Scientist: Which surface does the binder cover on this target, the inhibitor I9 domain of subtilisin-like protease SBT3.7 from Arabidopsis thaliana?

The target sequence is VHIVYLGEKQHDDPEFVTESHHRMLWSLLGSKEEAHGSMVHSFRHGFSGFAAKLTESQAKKIADLPEVVHVIPDRFYK

The starting binder, a 92-residue minibinder, is DNSSKLKKEIKEDLKIIKKMTANMAEMIKKYIKDEEEKEDVLKDFLAIKRMAPAVAEELENGEVPEKKLLKVAKNLRGTAKDLLEFIDKKKQ

Predicted complex (target, then binder):
Amino acid sequence: VHIVYLGEKQHDDPEFVTESHHRMLWSLLGSKEEAHGSMVHSFRHGFSGFAAKLTESQAKKIADLPEVVHVIPDRFYK
Amino acid sequence: DNSSKLKKEIKEDLKIIKKMTANMAEMIKKYIKDEEEKEDVLKDFLAIKRMAPAVAEELENGEVPEKKLLKVAKNLRGTAKDLLEFIDKKKQ
Repeated sequence: VHIVYLGEKQHDDPEFVTESHHRMLWSLLGSKEEAHGSMVHSFRHGFSGFAAKLTESQAKKIADLPEVVHVIPDRFYK
Repeated sequence: DNSSKLKKEIKEDLKIIKKMTANMAEMIKKYIKDEEEKEDVLKDFLAIKRMAPAVAEELENGEVPEKKLLKVAKNLRGTAKDLLEFIDKKKQ
């Protein structure tokens, strides 16, 4: 799991923020079903970001997007 | 030198983030009444608590440019401030 940090949210409505996260994943993964299955959680109240099940290759690709501030691997399992 | 100054600035931002988030869990539980919203906001808070130490670790590892880590740290500081302000609005 990777945390994708997008920075300041662009909408006051958290549902619009989450929709933007799904659209970004959909673009990266190529299908709506894959995006839904990859999404673990959408962070949408104090900032914009999400946790998703990404390969290392996918994480590198999403890190290059101009909207992405940083991508952090979840190291909960050592 | 410039690297030493960048590291110091990054560490100061991380210290400020830690200070701003120190009581945030208690504030969220006290002031956000809707249980679904409370759980969502707690997850936002926990993500900040996870990301800040990750920046500190990357700073020590040296694989990520320090100028990028400074940008990340400043963004996280703004995020912690914005989340604190969001919670403060629930007091009203």

Colleague: It covers a face of the target's sheet and the neighbouring loops. All the structures and outcomes here are predictions, untested by experiment. The target's Ile3, Tyr5, Phe43, Phe47 and Ile72 form a hydrophobic patch, bordered by a loop carrying Arg44, His45 and Gly46 and by a strand carrying Val69 and His70. The binder lays its second and third helices across it.

Scientist: What happens with Lys68 to His and Asn75 to Lys, in the binder's third helix?

Colleague: The predicted effect is positive, and this candidate becomes the working design. Lys68 only grazed the target, whereas His68 hydrogen bonds to the target's His70 and the backbone of Val69. Lys75 keeps the asparagine's contacts with the target's Tyr5 and Val69. The new bonds are a plausible cause, but the edits come together.

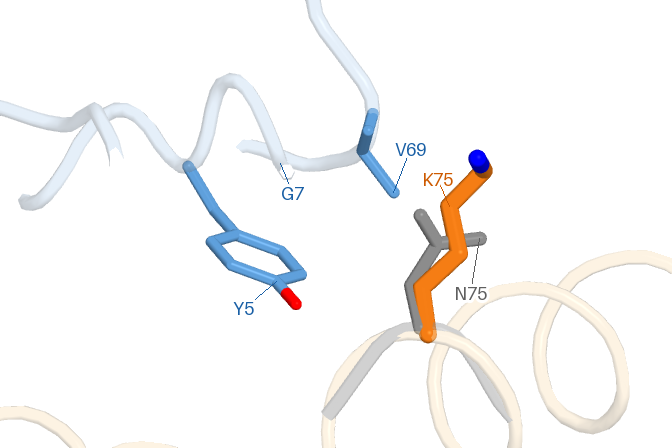
Binder Asn75 to Lys, with the old side chain gray, the new one orange, and target Tyr5, Gly7 and Val69 blue. Each close-up shows one of several predicted models, with close polar atoms joined by dashes; the description keeps to bonds found in a majority of the models.

Scientist: How about Asp40 to Glu, Glu57 to Asp, Glu58 to Pro and Leu76 to Ile?

Colleague: Strongly negative, with no reliable placement of the binder. In the working design, Asp40 forms a salt bridge with the target's Arg44, Glu58 bonds to its His70, and Leu76 rests on its Tyr5. Proline may disrupt the second helix, though no single edit can be blamed.

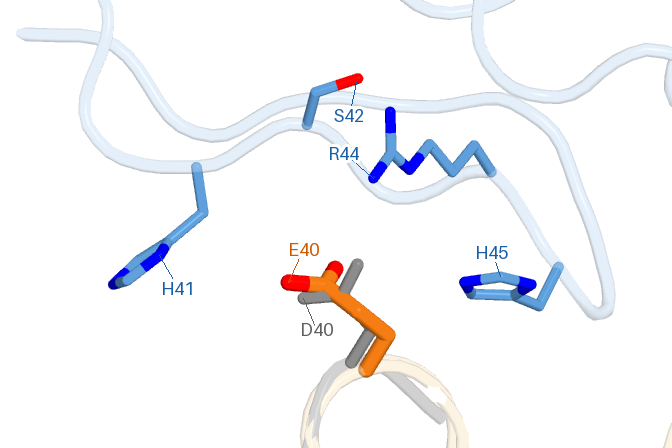
Binder Asp40 to Glu, beside target His41, Arg44 and His45.

Scientist: And Glu37 to Tyr, Lys43 to Arg, Ile48 to Val and Leu76 to Asp?

Colleague: The predicted effect is again very negative, and the complex is too uncertain to read new contacts from. Glu37 and Ile48 hardly reached the target, while Lys43 lay against its His41. I suspect Asp76, which puts a charge where leucine covered the target's Tyr5 ring, but that is inference.

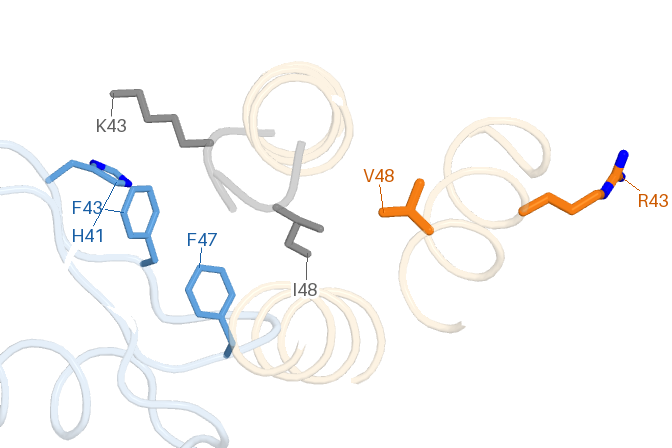
Binder Lys43 to Arg and Ile48 to Val, overlaid on the earlier pose, with target His41, Phe43 and Phe47.

Scientist: What does Pro53 to Ala do?

Colleague: Its predicted effect is positive, so it is carried forward. Neither residue keeps steady contact with the target. Position 53 is within the second helix, where alanine can supply the backbone hydrogen bond that proline cannot. A more regular helix may seat its neighbours better: the binder's Arg50 now meets the target's Ile3, and Val64 meets the target's His70.

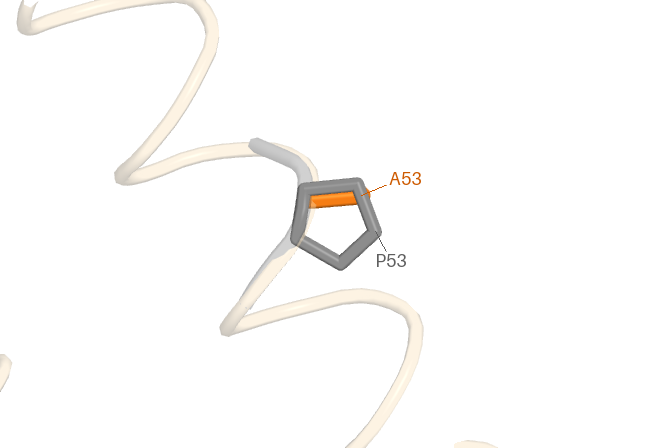
Binder Pro53 to Ala, with no target residue near enough to draw.

Scientist: Suppose we combine Asp40 to Asn, Ala54 to Ile, Leu76 to Phe and Thr79 to Leu.

Colleague: That has a large negative predicted effect and leaves the binding arrangement uncertain. Asn40 lacks the charge that paired with the target's Arg44, and Leu79 lacks the hydroxyl that bonded to its Tyr5. Ala54 sat against the target's Ile72 and Phe76, so extra bulk there, or at binder position 76, might also crowd the interface.

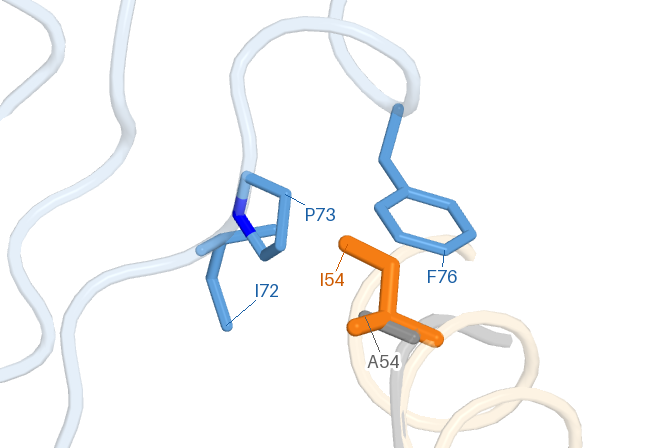
Binder Ala54 to Ile, overlaid on the earlier pose, with target Ile72, Pro73 and Phe76.

Scientist: What about Val72 to Tyr alone?

Colleague: The predicted effect is strongly negative. This third-helix valine leaned on the target's His70, and tyrosine reaches Tyr5 and Val69 as well. But the binder's Met51 loses the target's Ile72, and Glu58 loses its bond to His70. The big ring seems to make its contacts at the expense of the surrounding fit.

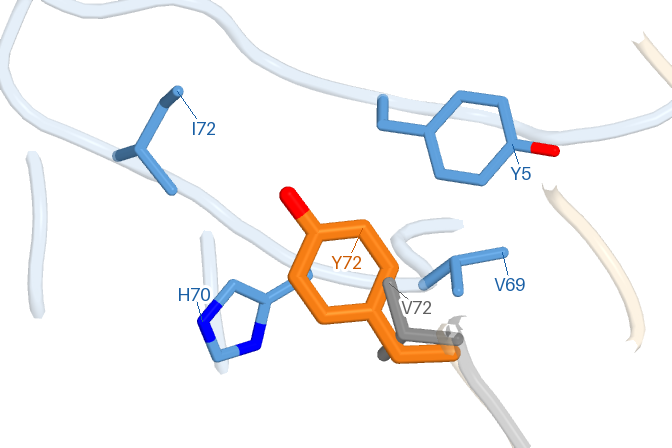
Binder Val72 to Tyr, among target Tyr5, Val69, His70 and Ile72.

Scientist: How do Ala47 to Val and Arg50 to Asn fare in the second helix?

Colleague: They come out very negative. Val47 keeps alanine's contacts with the target's Phe43 and Phe47 and adds Ile3, while position 50 leaves Ile3 for the target's Phe76. The binder's Asp40 and Asp44 each lose an interaction with the target's His45. The helix may be nudged out of place by either edit.

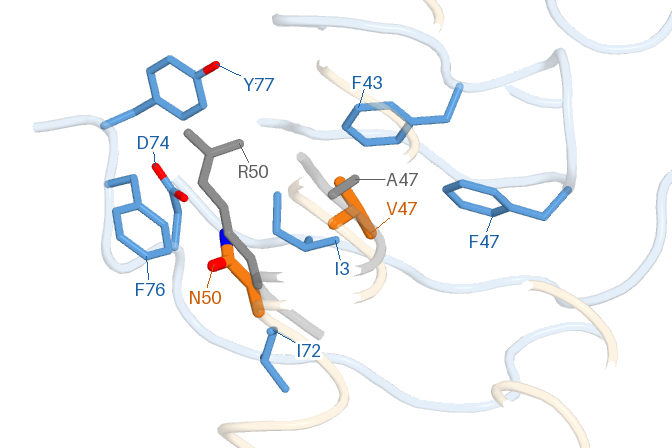
Binder Ala47 to Val and Arg50 to Asn, with target Ile3, Phe43, Phe47 and Phe76.

Scientist: And Asp44 to Tyr with Val72 to Ser?

Colleague: The effect is predicted to be heavily negative, and no dependable complex emerges. Asp44 hydrogen bonded to the backbone of the target's His45 and Gly46. A compact carboxylate suits a loop's backbone amides, and tyrosine probably cannot fit the same way. Ser72 also offers less surface to the target's His70, so both may contribute.

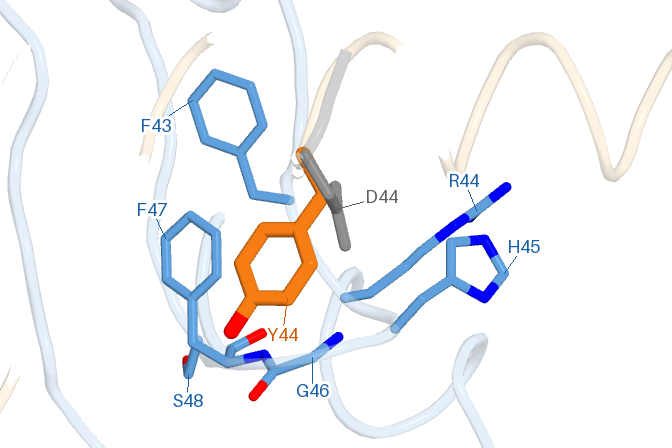
Binder Asp44 to Tyr, overlaid on the earlier pose, with target Phe43, His45, Gly46 and Phe47.

Scientist: What if Ala47 to Val comes with Arg50 to Glu?

Colleague: The predicted effect is negative, though less so than with Asn50. Val47 again reaches the target's Ile3, and the binder's Ile48 and Met51 lose the target's Phe47. Glu50 leaves Ile3 and bonds to the backbone of the target's Arg75 and Phe76, but sits near the like charge of Asp74. Valine is common to both candidates, which makes it a suspect without isolating it.

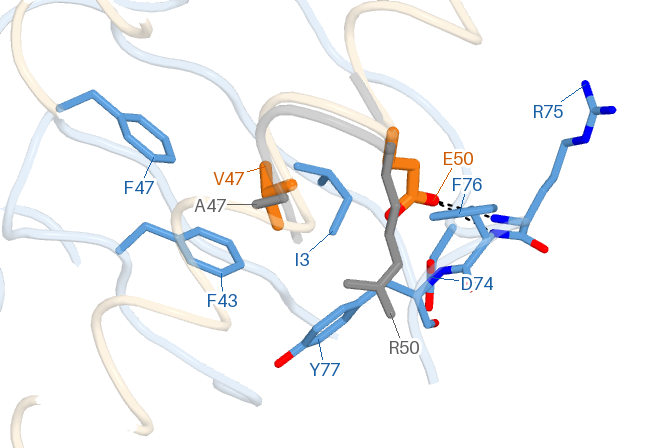
Binder Arg50 to Glu and Ala47 to Val, with target Ile3, Phe47, Asp74, Arg75 and Phe76.

Scientist: What comes of Asp82 to Trp, in the third helix?

Colleague: A negative predicted effect. Aspartate sat near the target's Glu8, and tryptophan removes that like-charge pairing while settling against the target's His45 and Gly46. However, the binder's Leu83 and Phe86 lose contacts with that same loop, so the ring may be displacing useful neighbours.

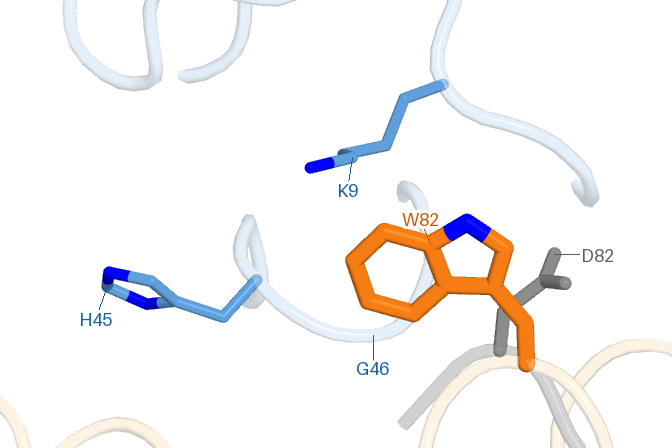
Binder Asp82 to Trp, near target Lys9, His45 and Gly46.

Scientist: And Met51 to Arg?

Colleague: Here the predicted effect is sharply negative, and the binder has no trustworthy position. Met51 reached from the second helix into the target's Ile3, Tyr5, Phe47 and Ile72. A flexible nonpolar chain suits that patch, whereas burying arginine's charge there is probably costly.

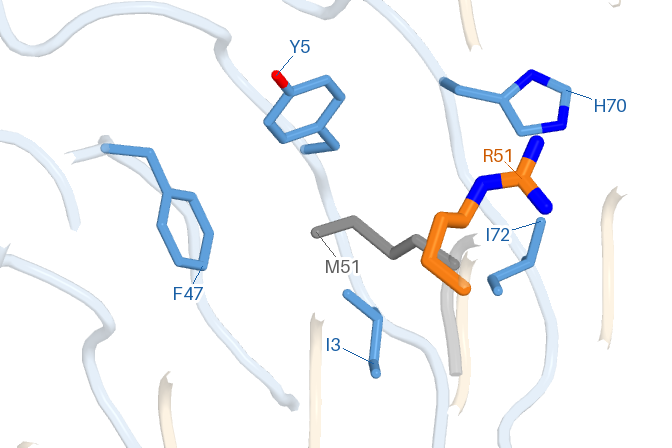
Binder Met51 to Arg, with target Ile3, Tyr5, Phe47 and Ile72.

Scientist: Take Val41 to Asp, Arg50 to Glu, Met51 to Ile and Val72 to Tyr together.

Colleague: The prediction is strongly negative, with the new contacts unresolved. Tyr72 was already damaging alone, so this says little about the others. Branched isoleucine may fit the hydrophobic patch less well than methionine, and Asp41 replaces a nonpolar contact with the target's His45.

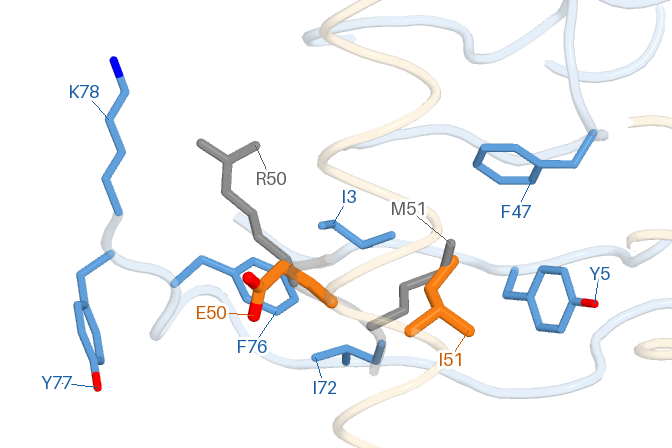
Binder Met51 to Ile and Arg50 to Glu, with target Ile3, Tyr5, Phe47, Ile72 and Phe76.

Scientist: What does Asp40 to Met do by itself?

Colleague: Its predicted effect is negative. Methionine lies against the target's Arg44 and His45, but gives up aspartate's salt bridge to the former and hydrogen bond to the latter. That suggests this edge of the site rewards a complementary charge more than nonpolar contact.

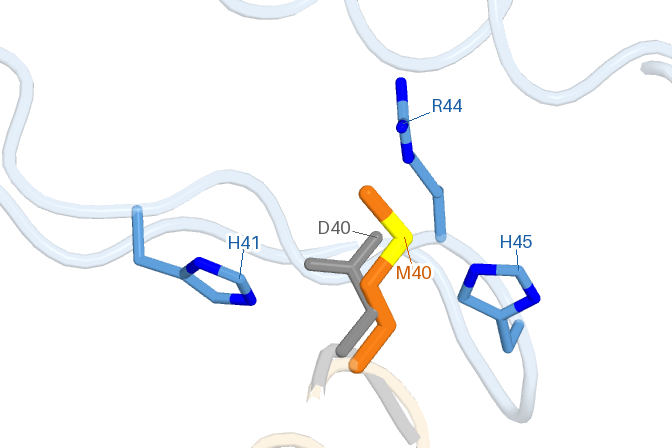
Binder Asp40 to Met, beside target His41, Arg44 and His45.

Scientist: How about Val41 to Asn with Thr79 to Gln?

Colleague: This pair also has a negative predicted effect. Asn41 loses valine's contact with the target's His45. Gln79 touches the target's Tyr5 and Phe47 without making threonine's hydrogen bond to Tyr5. The binder's Asp40 and Asp44 also lose bonds to the target loop, and either edit could be responsible.

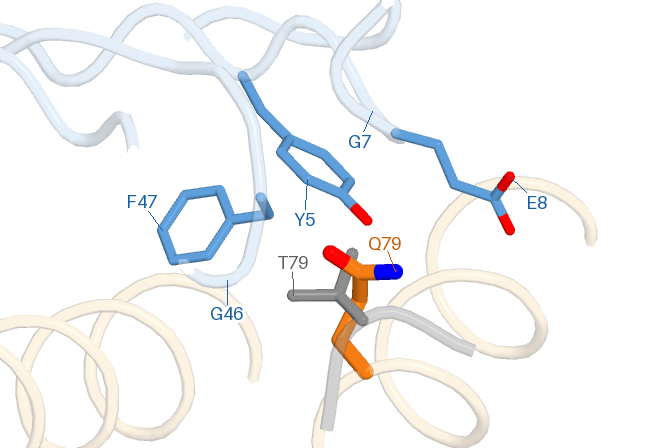
Binder Thr79 to Gln, with target Tyr5, Gly46 and Phe47.

Scientist: And Thr79 to Ser?

Colleague: The predicted effect is positive, and Ser79 joins the working design. Like threonine, it hydrogen bonds to the target's Tyr5 and touches Phe47, so the contacts don't explain the gain. Perhaps the hydroxyl fits more easily without the adjacent methyl group.

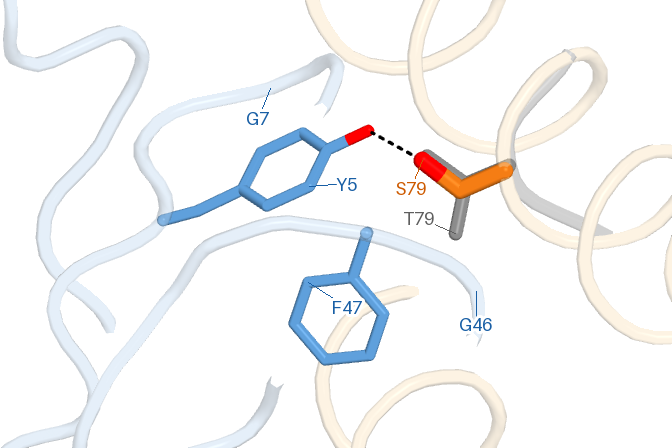
Binder Thr79 to Ser, with target Tyr5, Gly7, Gly46 and Phe47.

Scientist: What follows from Asp40 to His, Ala54 to Gly, Val72 to Thr and Leu83 to His?

Colleague: Together their predicted effect is negative. His40 loses the salt bridge to the target's Arg44, and Gly54 only brushes Ile72, where alanine met both the target's Ile72 and Phe76. Thr72 adds contact with the target's Val69, and His83 bonds to the backbone of its Gly46. Those gains apparently fail to offset the losses, and glycine may loosen the helix too.

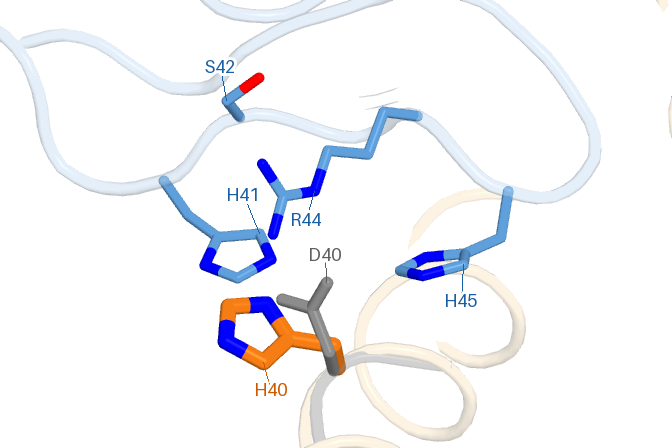
Binder Asp40 to His, beside target His41, Arg44 and His45.

Scientist: What about Glu9 to Leu, Asp40 to Glu, Glu58 to Gln and Phe86 to Ile?

Colleague: The predicted effect is positive, and all four are kept. Glu40 preserves the salt bridge to the target's Arg44 and the bond to His45, though not the one to His41. Gln58 still bonds to the target's His70, and Ile86 still touches its His45. Leu9, in the first helix, has no lasting target contact. With so little changed at the interface, the source of the gain is unclear.

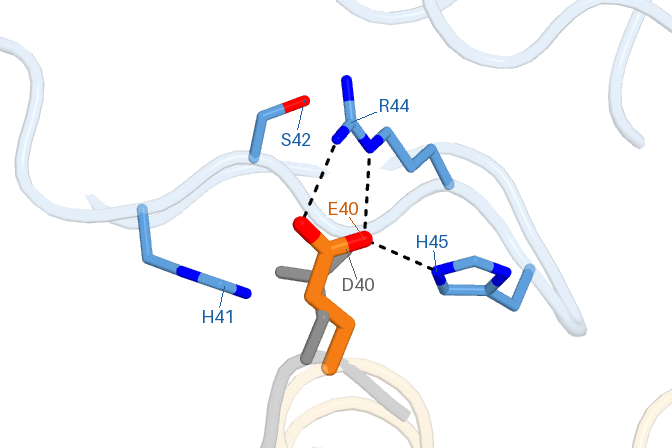
Binder Asp40 to Glu, with target His41, Ser42, Arg44 and His45.

Scientist: And Arg50 to Lys?

Colleague: The predicted effect is about neutral, so the working design keeps arginine. Lysine retains the target's Ile3, adds its Phe76 and Tyr77, and bonds to the backbone of Tyr77 instead of Lys78. Meanwhile the binder's Glu63 loses its salt bridge to the target's Arg75. Either long, positively charged side chain seems acceptable.

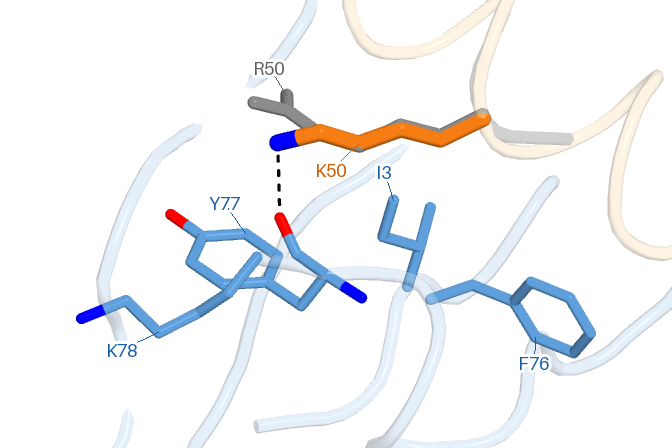
Binder Arg50 to Lys, with target Ile3, Phe76, Tyr77 and Lys78.

Scientist: Which design is best overall?

Colleague: The one carrying Glu9 to Leu, Asp40 to Glu, Pro53 to Ala, Glu58 to Gln, Lys68 to His, Asn75 to Lys, Thr79 to Ser and Phe86 to Ile. Relative to the start, the predicted effect is strongly positive, and the interface is modelled with confidence.

Its sequence is DNSSKLKKLIKEDLKIIKKMTANMAEMIKKYIKDEEEKEEVLKDFLAIKRMAAAVAEQLENGEVPEKHLLKVAKKLRGSAKDLLEIIDKKKQ

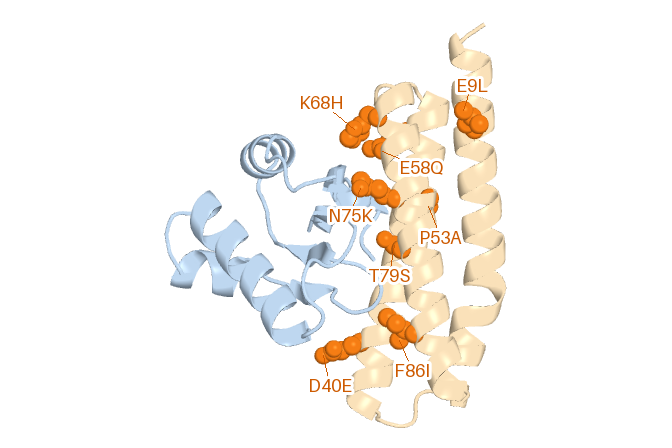
The whole final complex, with the target pale blue, the binder pale orange and side chains that differ from the start as orange spheres.

Scientist: So what does this target want from a binder?

Colleague: The predictions favor a nonpolar centre, with the binder's Met51 in the hydrophobic patch and Leu76 on the target's Tyr5, although Leu76 changes only alongside other edits. At the target's loop they favor acids: Asp or Glu at binder position 40 facing Arg44, and probably Asp44 against the backbone. They also favor a small hydroxyl at 79 for Tyr5 and alanine over proline at 53, and accept Arg or Lys at 50. The best design offers the target's His70 hydrogen bonds from positions 58 and 68.

They disfavor arginine's charge at 51, loss of the acid at 40, and large rings at 72 or 82. Less certainly, they favor keeping alanine at 47 and 54. On this surface, a bigger side chain can touch more of the target and still lower predicted binding, apparently by costing its neighbours their contacts.